# Nanobody variants against a bacterial TfoX N-terminal domain-containing protein

The surface this nanobody covers on its target, a bacterial TfoX N-terminal domain-containing protein, consists of an aspartate-rich loop and neighboring helices that display methionine, aromatic and polar side chains. Every structure described here, and every gain, loss or tie in binding, is computed rather than measured.

Target sequence: MNPSFASAIAPLFSDGDARCMGGMGVMLRDFVYMADPAGDDVYADHANARHVLARLKGQETPRMPPGGTPWADEKIALFEAWMRAWQP

Starting nanobody: QWQLVESGGGLVQAGGSLRLSCTASGFTSSEAVVGWYRQTAGNEREWVAWIKGGDITGYADSVKGRFTISRDNAKNTVYLQMNSLKPEDTAVYYCAAKSARPTAGFPRYYWGQGTPVTVSS

The two are predicted to dock like this:
């Protein structure tokens, strides 16, 4: 079963992180932004979500959450599960 | 500053065609990921198509085979050729761009003003 963005993924981000990142143009709770299929020079597709995942995993800097505890493996796995089908 | 201007929207009968244009200023469109999005009243914006690196493109399933995104670098313009139009394609169409090269932080999106398209049955 693939998780829904609205019910399973968007709530994983705190209000403060969503607001702070939104000010920098990273719309963590906007399905259109997060599921955008467009690639960039680093990722062939869905670059917005793949950059977010990389920062959640500490593979890109600065790490996410920006001032908080790194996400547990279970939260990362849930985000990755959503990325299999990009359900709204 | 990066600016995008859409044009080419209008009223067309079902089965017809339109070509939308998105002209960039303040940047070179080949340095960007450019996408087309559409929005109907009371609904969230929906992605339609994107282009990067000249020939790398993607399409929403609902438009695949009917719409073609392309770029003319000499005119700094991205096009959306919309064929076999259906009433459900009626929306305001927006183009948006962001840098294809991430820097420290995420590149922000820059949006055009939108161009309305109405497909009558």
């Amino acid at each position: 079963m693939n998780p829904s963005f609205a019910s399973a993924i968007a709530p994983l981000f705190s209000d403060g992180d969503a607001r702070c990142m939104g000010g920098m143009g990273v719309m963590l709770r906007d399905f259109v932004y997060m599921a955008d299929p467009a690639g960039d020079d680093v990722y062939a597709d869905h670059a917005n979500a793949r950059h977010v995942l990389a920062r959640l995993k500490g593979q890109e800097t600065p790490r996410m959450p920006p001032g908080g505890t790194p996400w547990a493996d279970e939260k990362i796995a849930l985000f990755e599960a959503w990325m299999r089908a990009w359900q709204p | 500053q990066w600016q995008l201007v859409e044009s080419g929207g209008g009223l067309v009968q079902a089965g017809g065609s339109l070509r939308l244009s998105c002209t960039a200023s303040g940047f070179t469109s080949s340095e960007a990921v450019v996408g087309w999005y559409r929005q109907t009243a009371g609904n969230e914006r929906e992605w339609v198509a994107w282009i990067k690196g000249g020939d790398i493109t993607g399409y929403a399933d609902s438009v695949k085979g009917r719409f073609t995104i392309s770029r003319d670098n000499a005119k700094n313009t991205v096009y959306l050729q919309m064929n076999s139009l259906k009433p459900e394609d009626t929306a305001v169409y927006y183009c948006a761009a962001k840098s294809a090269r991430p820097t420290a932080g995420f590149p922000r999106y820059y949006w055009g003003q939108g161009t309305p398209v109405t497909v009558s049955s």

Residues are numbered sequentially along each chain, without an antibody numbering scheme. At the start, the binder's loops CDR1 and CDR2 meet the target between P37 and D40, while its framework residues Y37 and W47 lie against target V32, D36 and P37. Its third loop, CDR3, reaches from target D41 across to M21, H51 and R55. Each design is made from the baseline, the best design so far, and compared with it.

## 1. K to G at position 52

This mutation probably leaves the binder holding the target far less tightly, according to the prediction. Binder K52, in CDR2, rests against target G39 and D40, placing a positive charge beside the acidic loop. Glycine removes the whole side chain, and the binder can no longer be placed reliably. The starting design remains the baseline.

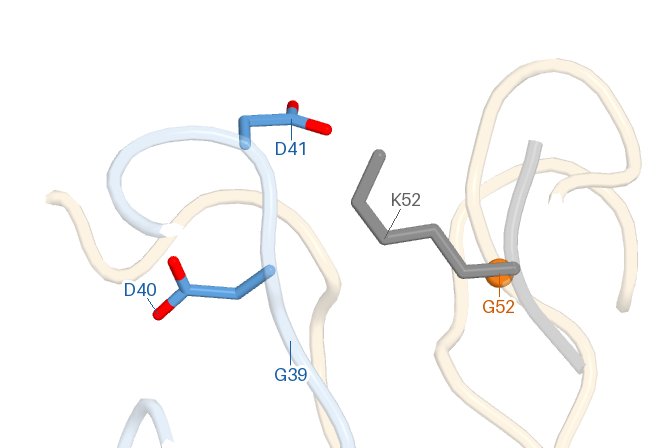
K to G at binder position 52, with the old side chain in gray, the new residue in orange, and target G39, D40 and D41 in blue. Here and below, any dashes link polar atoms that lie close in one sampled model; the discussion ignores those that don't recur across predictions.

## 2. V to A at position 33

For the binder carrying alanine here, predicted association is strongly disfavored relative to the baseline. Binder V33, in CDR1, sits against target D40, whereas the variant has no dependable binding geometry. Trimming two methyl groups may leave the target loop poorly supported. Valine stays.

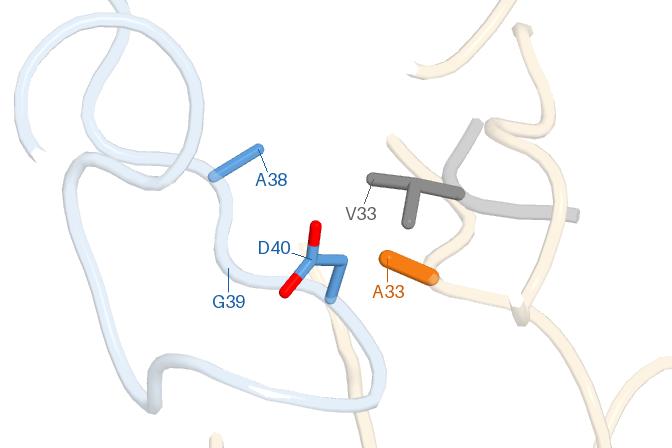
V to A at binder position 33, beside target A38, G39 and D40.

## 3. K to D at position 52

The computed outcome of this charge reversal is sharply negative for binding. Where lysine lay against target G39 and D40, aspartate would bring a shorter, negative side chain, and no convincing complex emerges. Repulsion is plausible, though the glycine result suggests that losing lysine is costly in itself. The mutation is dropped.

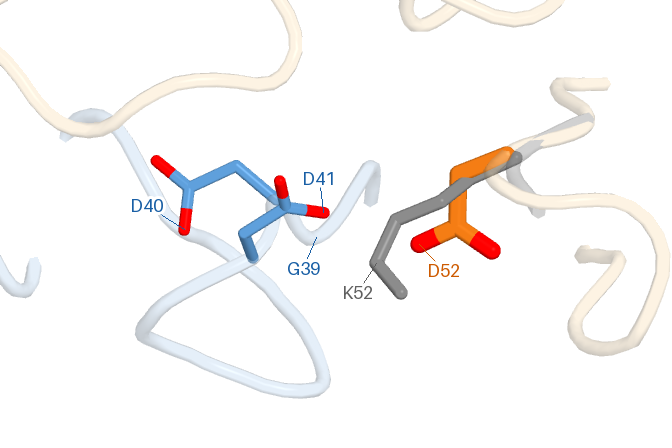
K to D at binder position 52, overlaid on the baseline pose near target G39, D40 and D41.

## 4. A to S at position 100

With serine in place, the binder is predicted to match the baseline. This CDR3 position forms a backbone-to-backbone hydrogen bond with target D41, which serine keeps while adding a side-chain bond to the same residue. The new bond may only repay the cost of taking the hydroxyl out of water. The baseline keeps alanine.

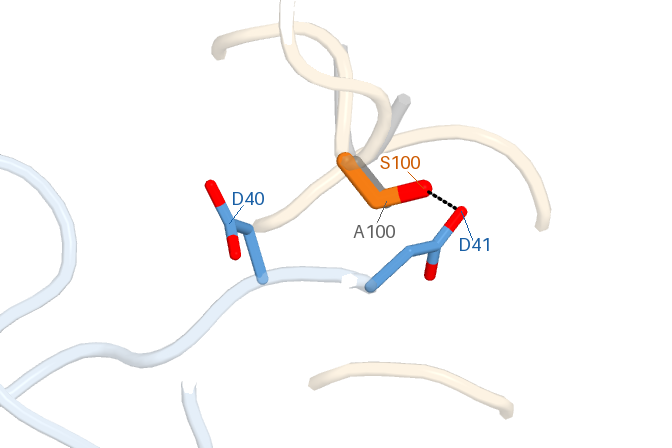
A to S at binder position 100, beside target D40 and D41.

## 5. P to N at position 107

This variant's modelled binding is stronger than the baseline's. The CDR3 proline has no steady target contact, while asparagine brushes target G25, Y33, D40, N48 and H51. Meanwhile, binder F106 loses its packing against target H51 and V52. Removing proline's backbone constraint may let the loop settle differently, with an amide near polar partners. This design becomes the baseline.

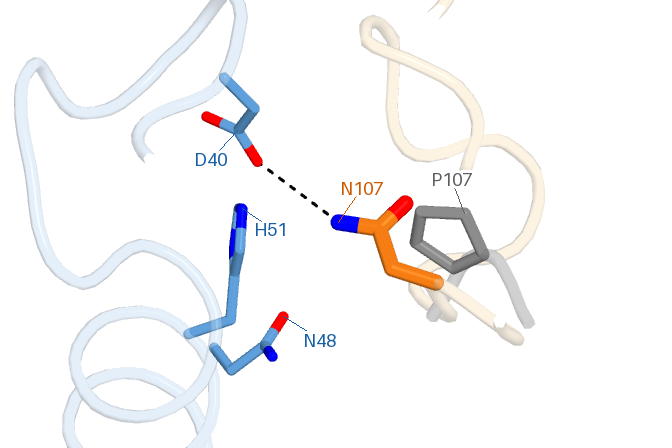
P to N at binder position 107, with target D40, N48 and H51.

## 6. V to P at position 33

Proline here leaves the nanobody a much weaker predicted binder. Valine's contact with target D40 gives way to an uncertain placement of the whole binder. Although similar in size, proline lacks a backbone NH and may distort CDR1. Valine is retained.

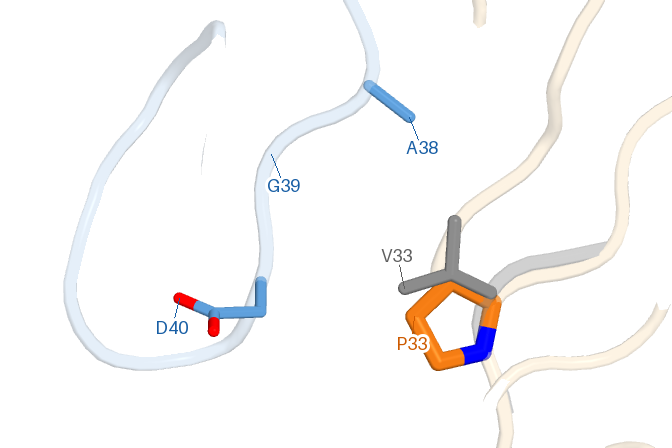
V to P at binder position 33, near target A38, G39 and D40.

## 7. F to Q at position 106

Glutamine is expected to leave the binder gripping the target more tightly. In the current baseline, F106 of CDR3 leans on target M24, which glutamine only grazes. The contacts do not explain the gain, although a polar side chain may suit a partly exposed position. Q106 is carried forward.

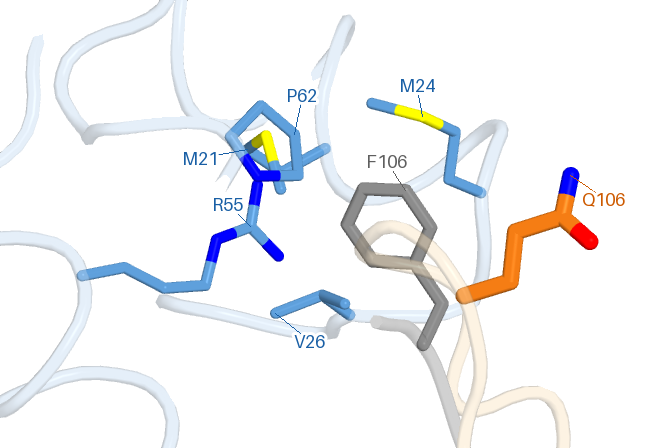
F to Q at binder position 106, with target M21, M24, V26, R55 and P62.

## 8. K to R at position 98

For the binder carrying arginine, computed association is favored over the baseline. K98 in CDR3 hydrogen-bonds to target N48, while R98 forms a salt bridge with target D36. Both side chains are positive, so the benefit likely comes from arginine's reach and its flat guanidinium group, which pairs well with a carboxylate. R98 joins the baseline.

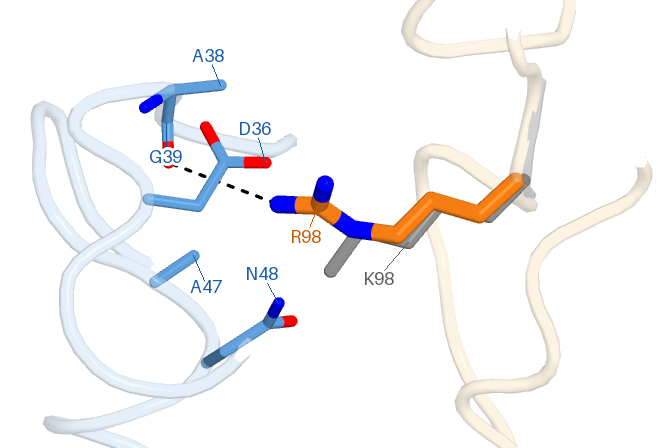
K to R at binder position 98, among target residues including D36 and N48.

## 9. A to G at position 100

Against the baseline, the computed effect of glycine is negative for binding. The backbone hydrogen bond to target D41 survives, so no lost contact accounts for the decline. Extra flexibility might make CDR3 costlier to hold in its bound shape. The baseline is unchanged.

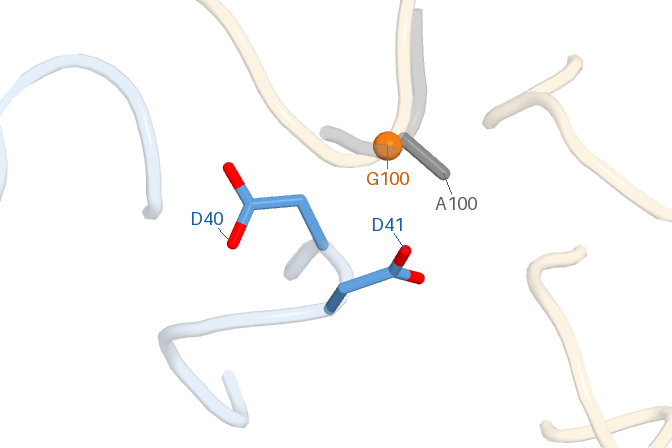
A to G at binder position 100, next to target D40 and D41.

## 10. G to R at position 53

With this arginine in place, the modelled binder appears to equal the baseline. G53 in CDR2 makes no lasting contact, whereas arginine forms a salt bridge with target D41. Binder K52 gains a hydrogen bond to the target D40 backbone, and binder A100 now touches D41, but binder K52 and R101 both lose their salt bridges to D41. The aspartate seems simply to exchange partners, and the design is not adopted.

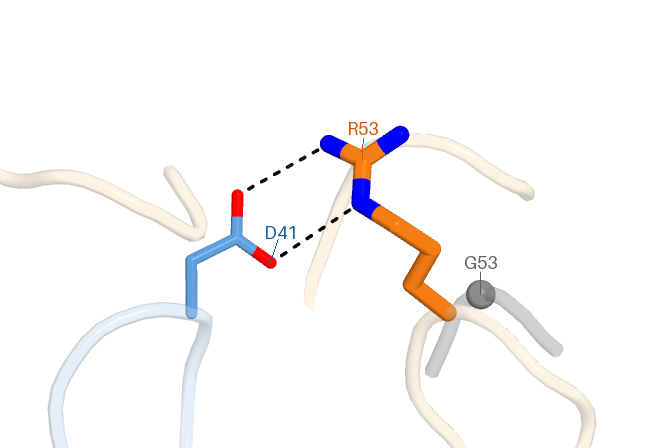
G to R at binder position 53, with target D41.

## 11. R to L at position 98

The leucine variant's predicted binding is far weaker than the baseline's. A hydrocarbon side chain cannot replace the salt bridge to target D36, and no reliable bound arrangement is found. This suggests a need for a positive, hydrogen-bonding group, which both lysine and arginine supply. R98 stays.

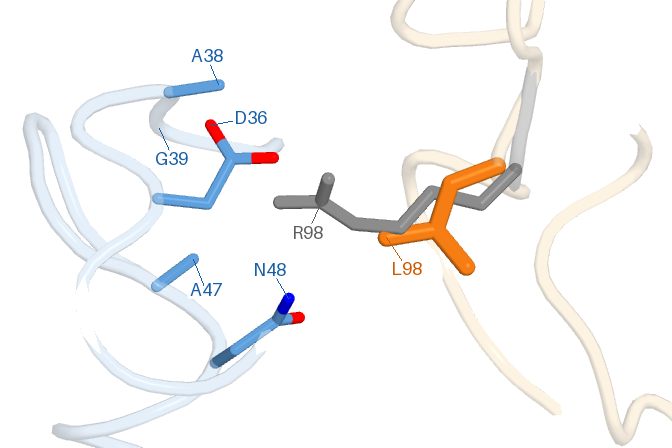
R to L at binder position 98, overlaid on the baseline pose near target D36 and N48.

## 12. K to Y at position 52

Tyrosine makes the nanobody a far weaker binder in the prediction. In this baseline, K52 lies against target D40 and forms a salt bridge with D41. With a bulky, neutral ring there, the complex is poorly defined, plausibly because the site needs lysine's slender shape and positive charge. Lysine is kept.

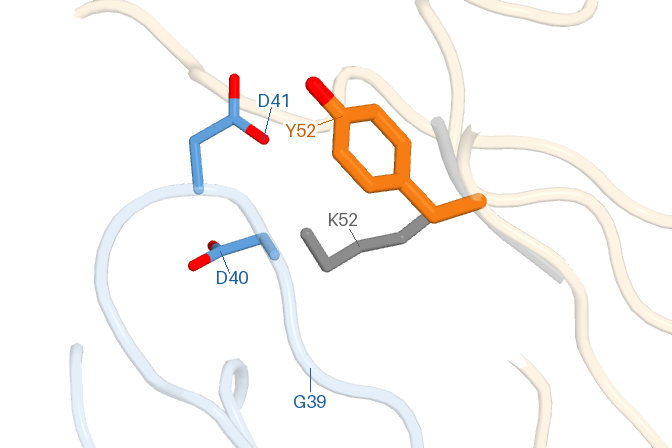
K to Y at binder position 52, superimposed on the baseline pose beside target G39, D40 and D41.

## 13. N to D at position 107

Aspartate is expected to loosen the binder's hold. Asparagine lightly contacts target M24, G25, V26, Y33 and N48, while aspartate settles against V26 and forms a salt bridge with target R55. That bridge may not offset losing the amide's hydrogen-bond donor or bringing negative charge to a largely acidic surface. N107 remains.

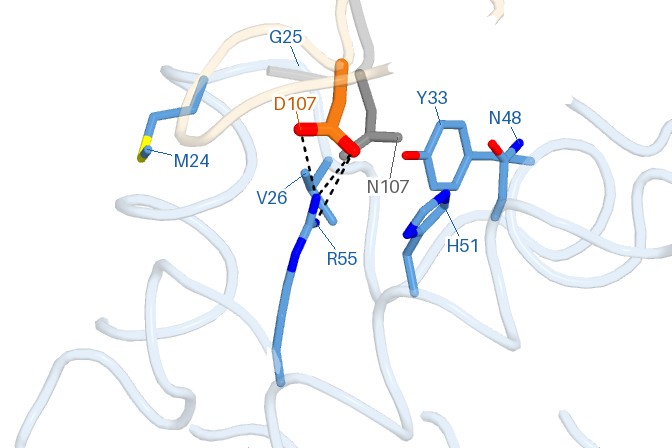
N to D at binder position 107, among target residues including V26, Y33, N48 and R55.

## 14. Y to F at position 109

For the phenylalanine variant, modelled association is heavily disfavored. Binder Y109 in CDR3 rests against target Y33 and hydrogen-bonds to target D36 and N48. Phenylalanine preserves the ring contact but loses those bonds, and binder Y37 also loses its packing against D36. Since only a hydroxyl is removed, that group appears central to this polar network. Tyrosine stays.

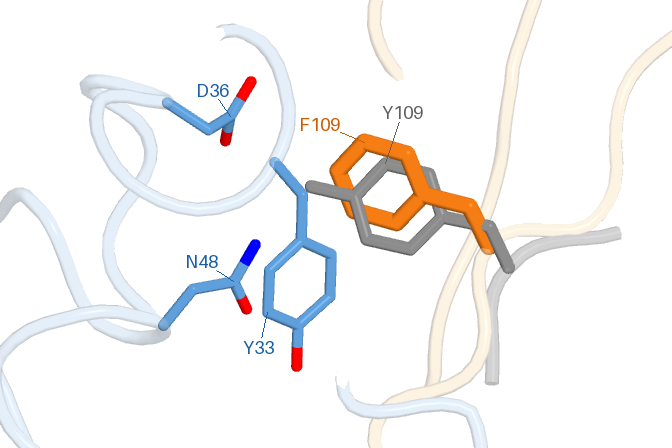
Y to F at binder position 109, with target Y33, D36 and N48.

## 15. P to L at position 102

The computed result for leucine is strongly negative for binding. Either residue at this CDR3 position contacts target H51, but the interface changes elsewhere. Binder K52 trades its salt bridge with target D41 for a hydrogen bond to the D40 backbone, and binder R101 loses its packing and salt bridge with D41. Proline may therefore hold the loop in a useful shape, and it is retained.

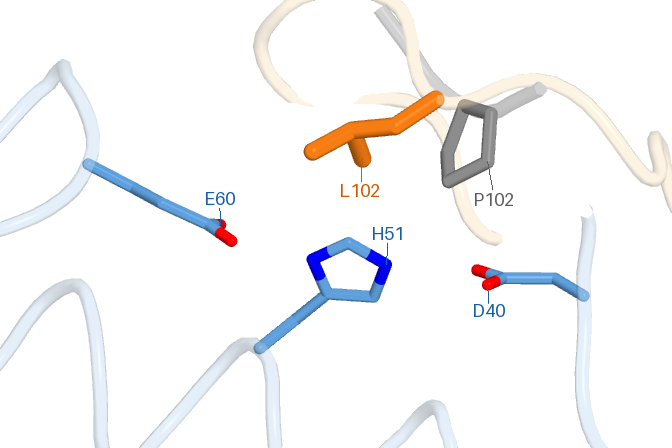
P to L at binder position 102, with target D40, H51 and E60.

## 16. V to Y at position 33

With tyrosine in place, the binder is predicted to fall far short of the baseline. The large ring probably cannot fit where valine meets target D40, and the binder finds no clear position. Together with the alanine and proline results, this suggests a snug site suited to valine's shape. The baseline stands.

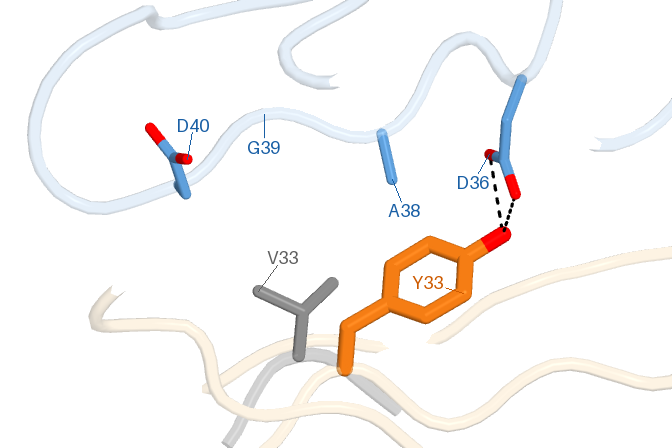
V to Y at binder position 33, near target D36, A38, G39 and D40.

## 17. G to R at position 53, A to G at position 100, and R to P at position 108

This combined variant's predicted binding is stronger than the baseline's. Binder R53 lies against target D41 and forms a salt bridge with it, where glycine had no steady contact. Binder G100 keeps the backbone bond to D41. In CDR3, R108's hydrogen bond to the target G23 backbone gives way to proline's light contact with target M24 and G25.

The framework contacts change too. Binder E44 now meets target V32, while binder W47 gains contact with target F31 and a hydrogen bond to the V32 backbone. On the binder's losing side are Y37's packing against target D36, and K52's salt bridge and R101's packing with target D41.

Alone, the mutation at position 53 was neutral and the one at 100 unfavorable. Proline might help by stiffening CDR3, but it is never tested alone, so the gain belongs to the combination. All three mutations enter the baseline.

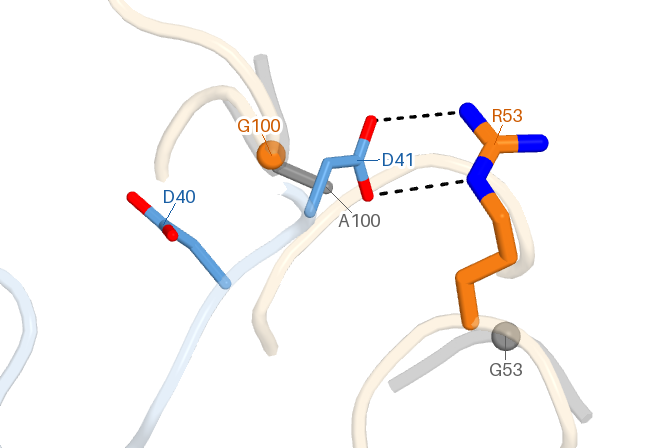
A to G at binder position 100 and G to R at position 53, beside target D40 and D41.

## 18. P to Y at position 102

Tyrosine here leaves the nanobody a weaker computed binder. It contacts target H51 as proline does, but binder R53 loses its packing against target D41. As with leucine, the local contact survives while another suffers, consistent with proline shaping the loop. P102 is kept.

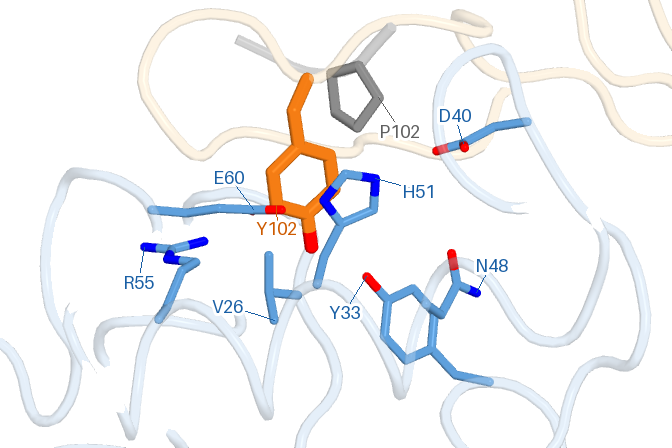
P to Y at binder position 102, among target residues including D40, H51 and R55.

## What this target wants from a binder

The best design overall is design 17, predicted to bind far better than the start. It carries G to R at position 53, K to R at 98, A to G at 100, F to Q at 106, P to N at 107 and R to P at 108.

Final nanobody: QWQLVESGGGLVQAGGSLRLSCTASGFTSSEAVVGWYRQTAGNEREWVAWIKRGDITGYADSVKGRFTISRDNAKNTVYLQMNSLKPEDTAVYYCAARSGRPTAGQNPYYWGQGTPVTVSS

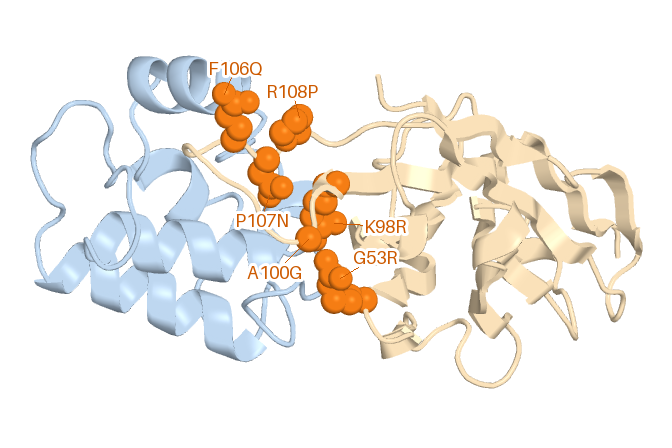
The final complex, with the target in pale blue, the binder in pale orange, and side chains that differ from the start as orange spheres.

The predictions favor specific partners for the target's acidic loop. Target D36 is best served by arginine at binder position 98 and the tyrosine hydroxyl at 109, with binder Y37 also hydrogen-bonding to it. Target D40 is best met by a compact valine at 33 and a long, positive lysine at 52. Binder W47 and W50 cover the region around target P37, although neither is varied here.

In CDR3, the predictions favor proline at 102 and neutral amides at 106 and 107. In the final model, binder Q106 rests against target M24, while binder N107 hydrogen-bonds to the M24 backbone and to target Y33 and N48. Binder R53, G100 and P108 are supported only as a set.

The predictions argue against shrinking, enlarging or constraining binder V33, removing the positive charge at 52 or 98, dropping the hydroxyl at 109, replacing proline at 102 with a larger residue, or putting an acid at 107. An added hydrogen bond or salt bridge does not guarantee better predicted binding, so each should be weighed against the contacts it displaces.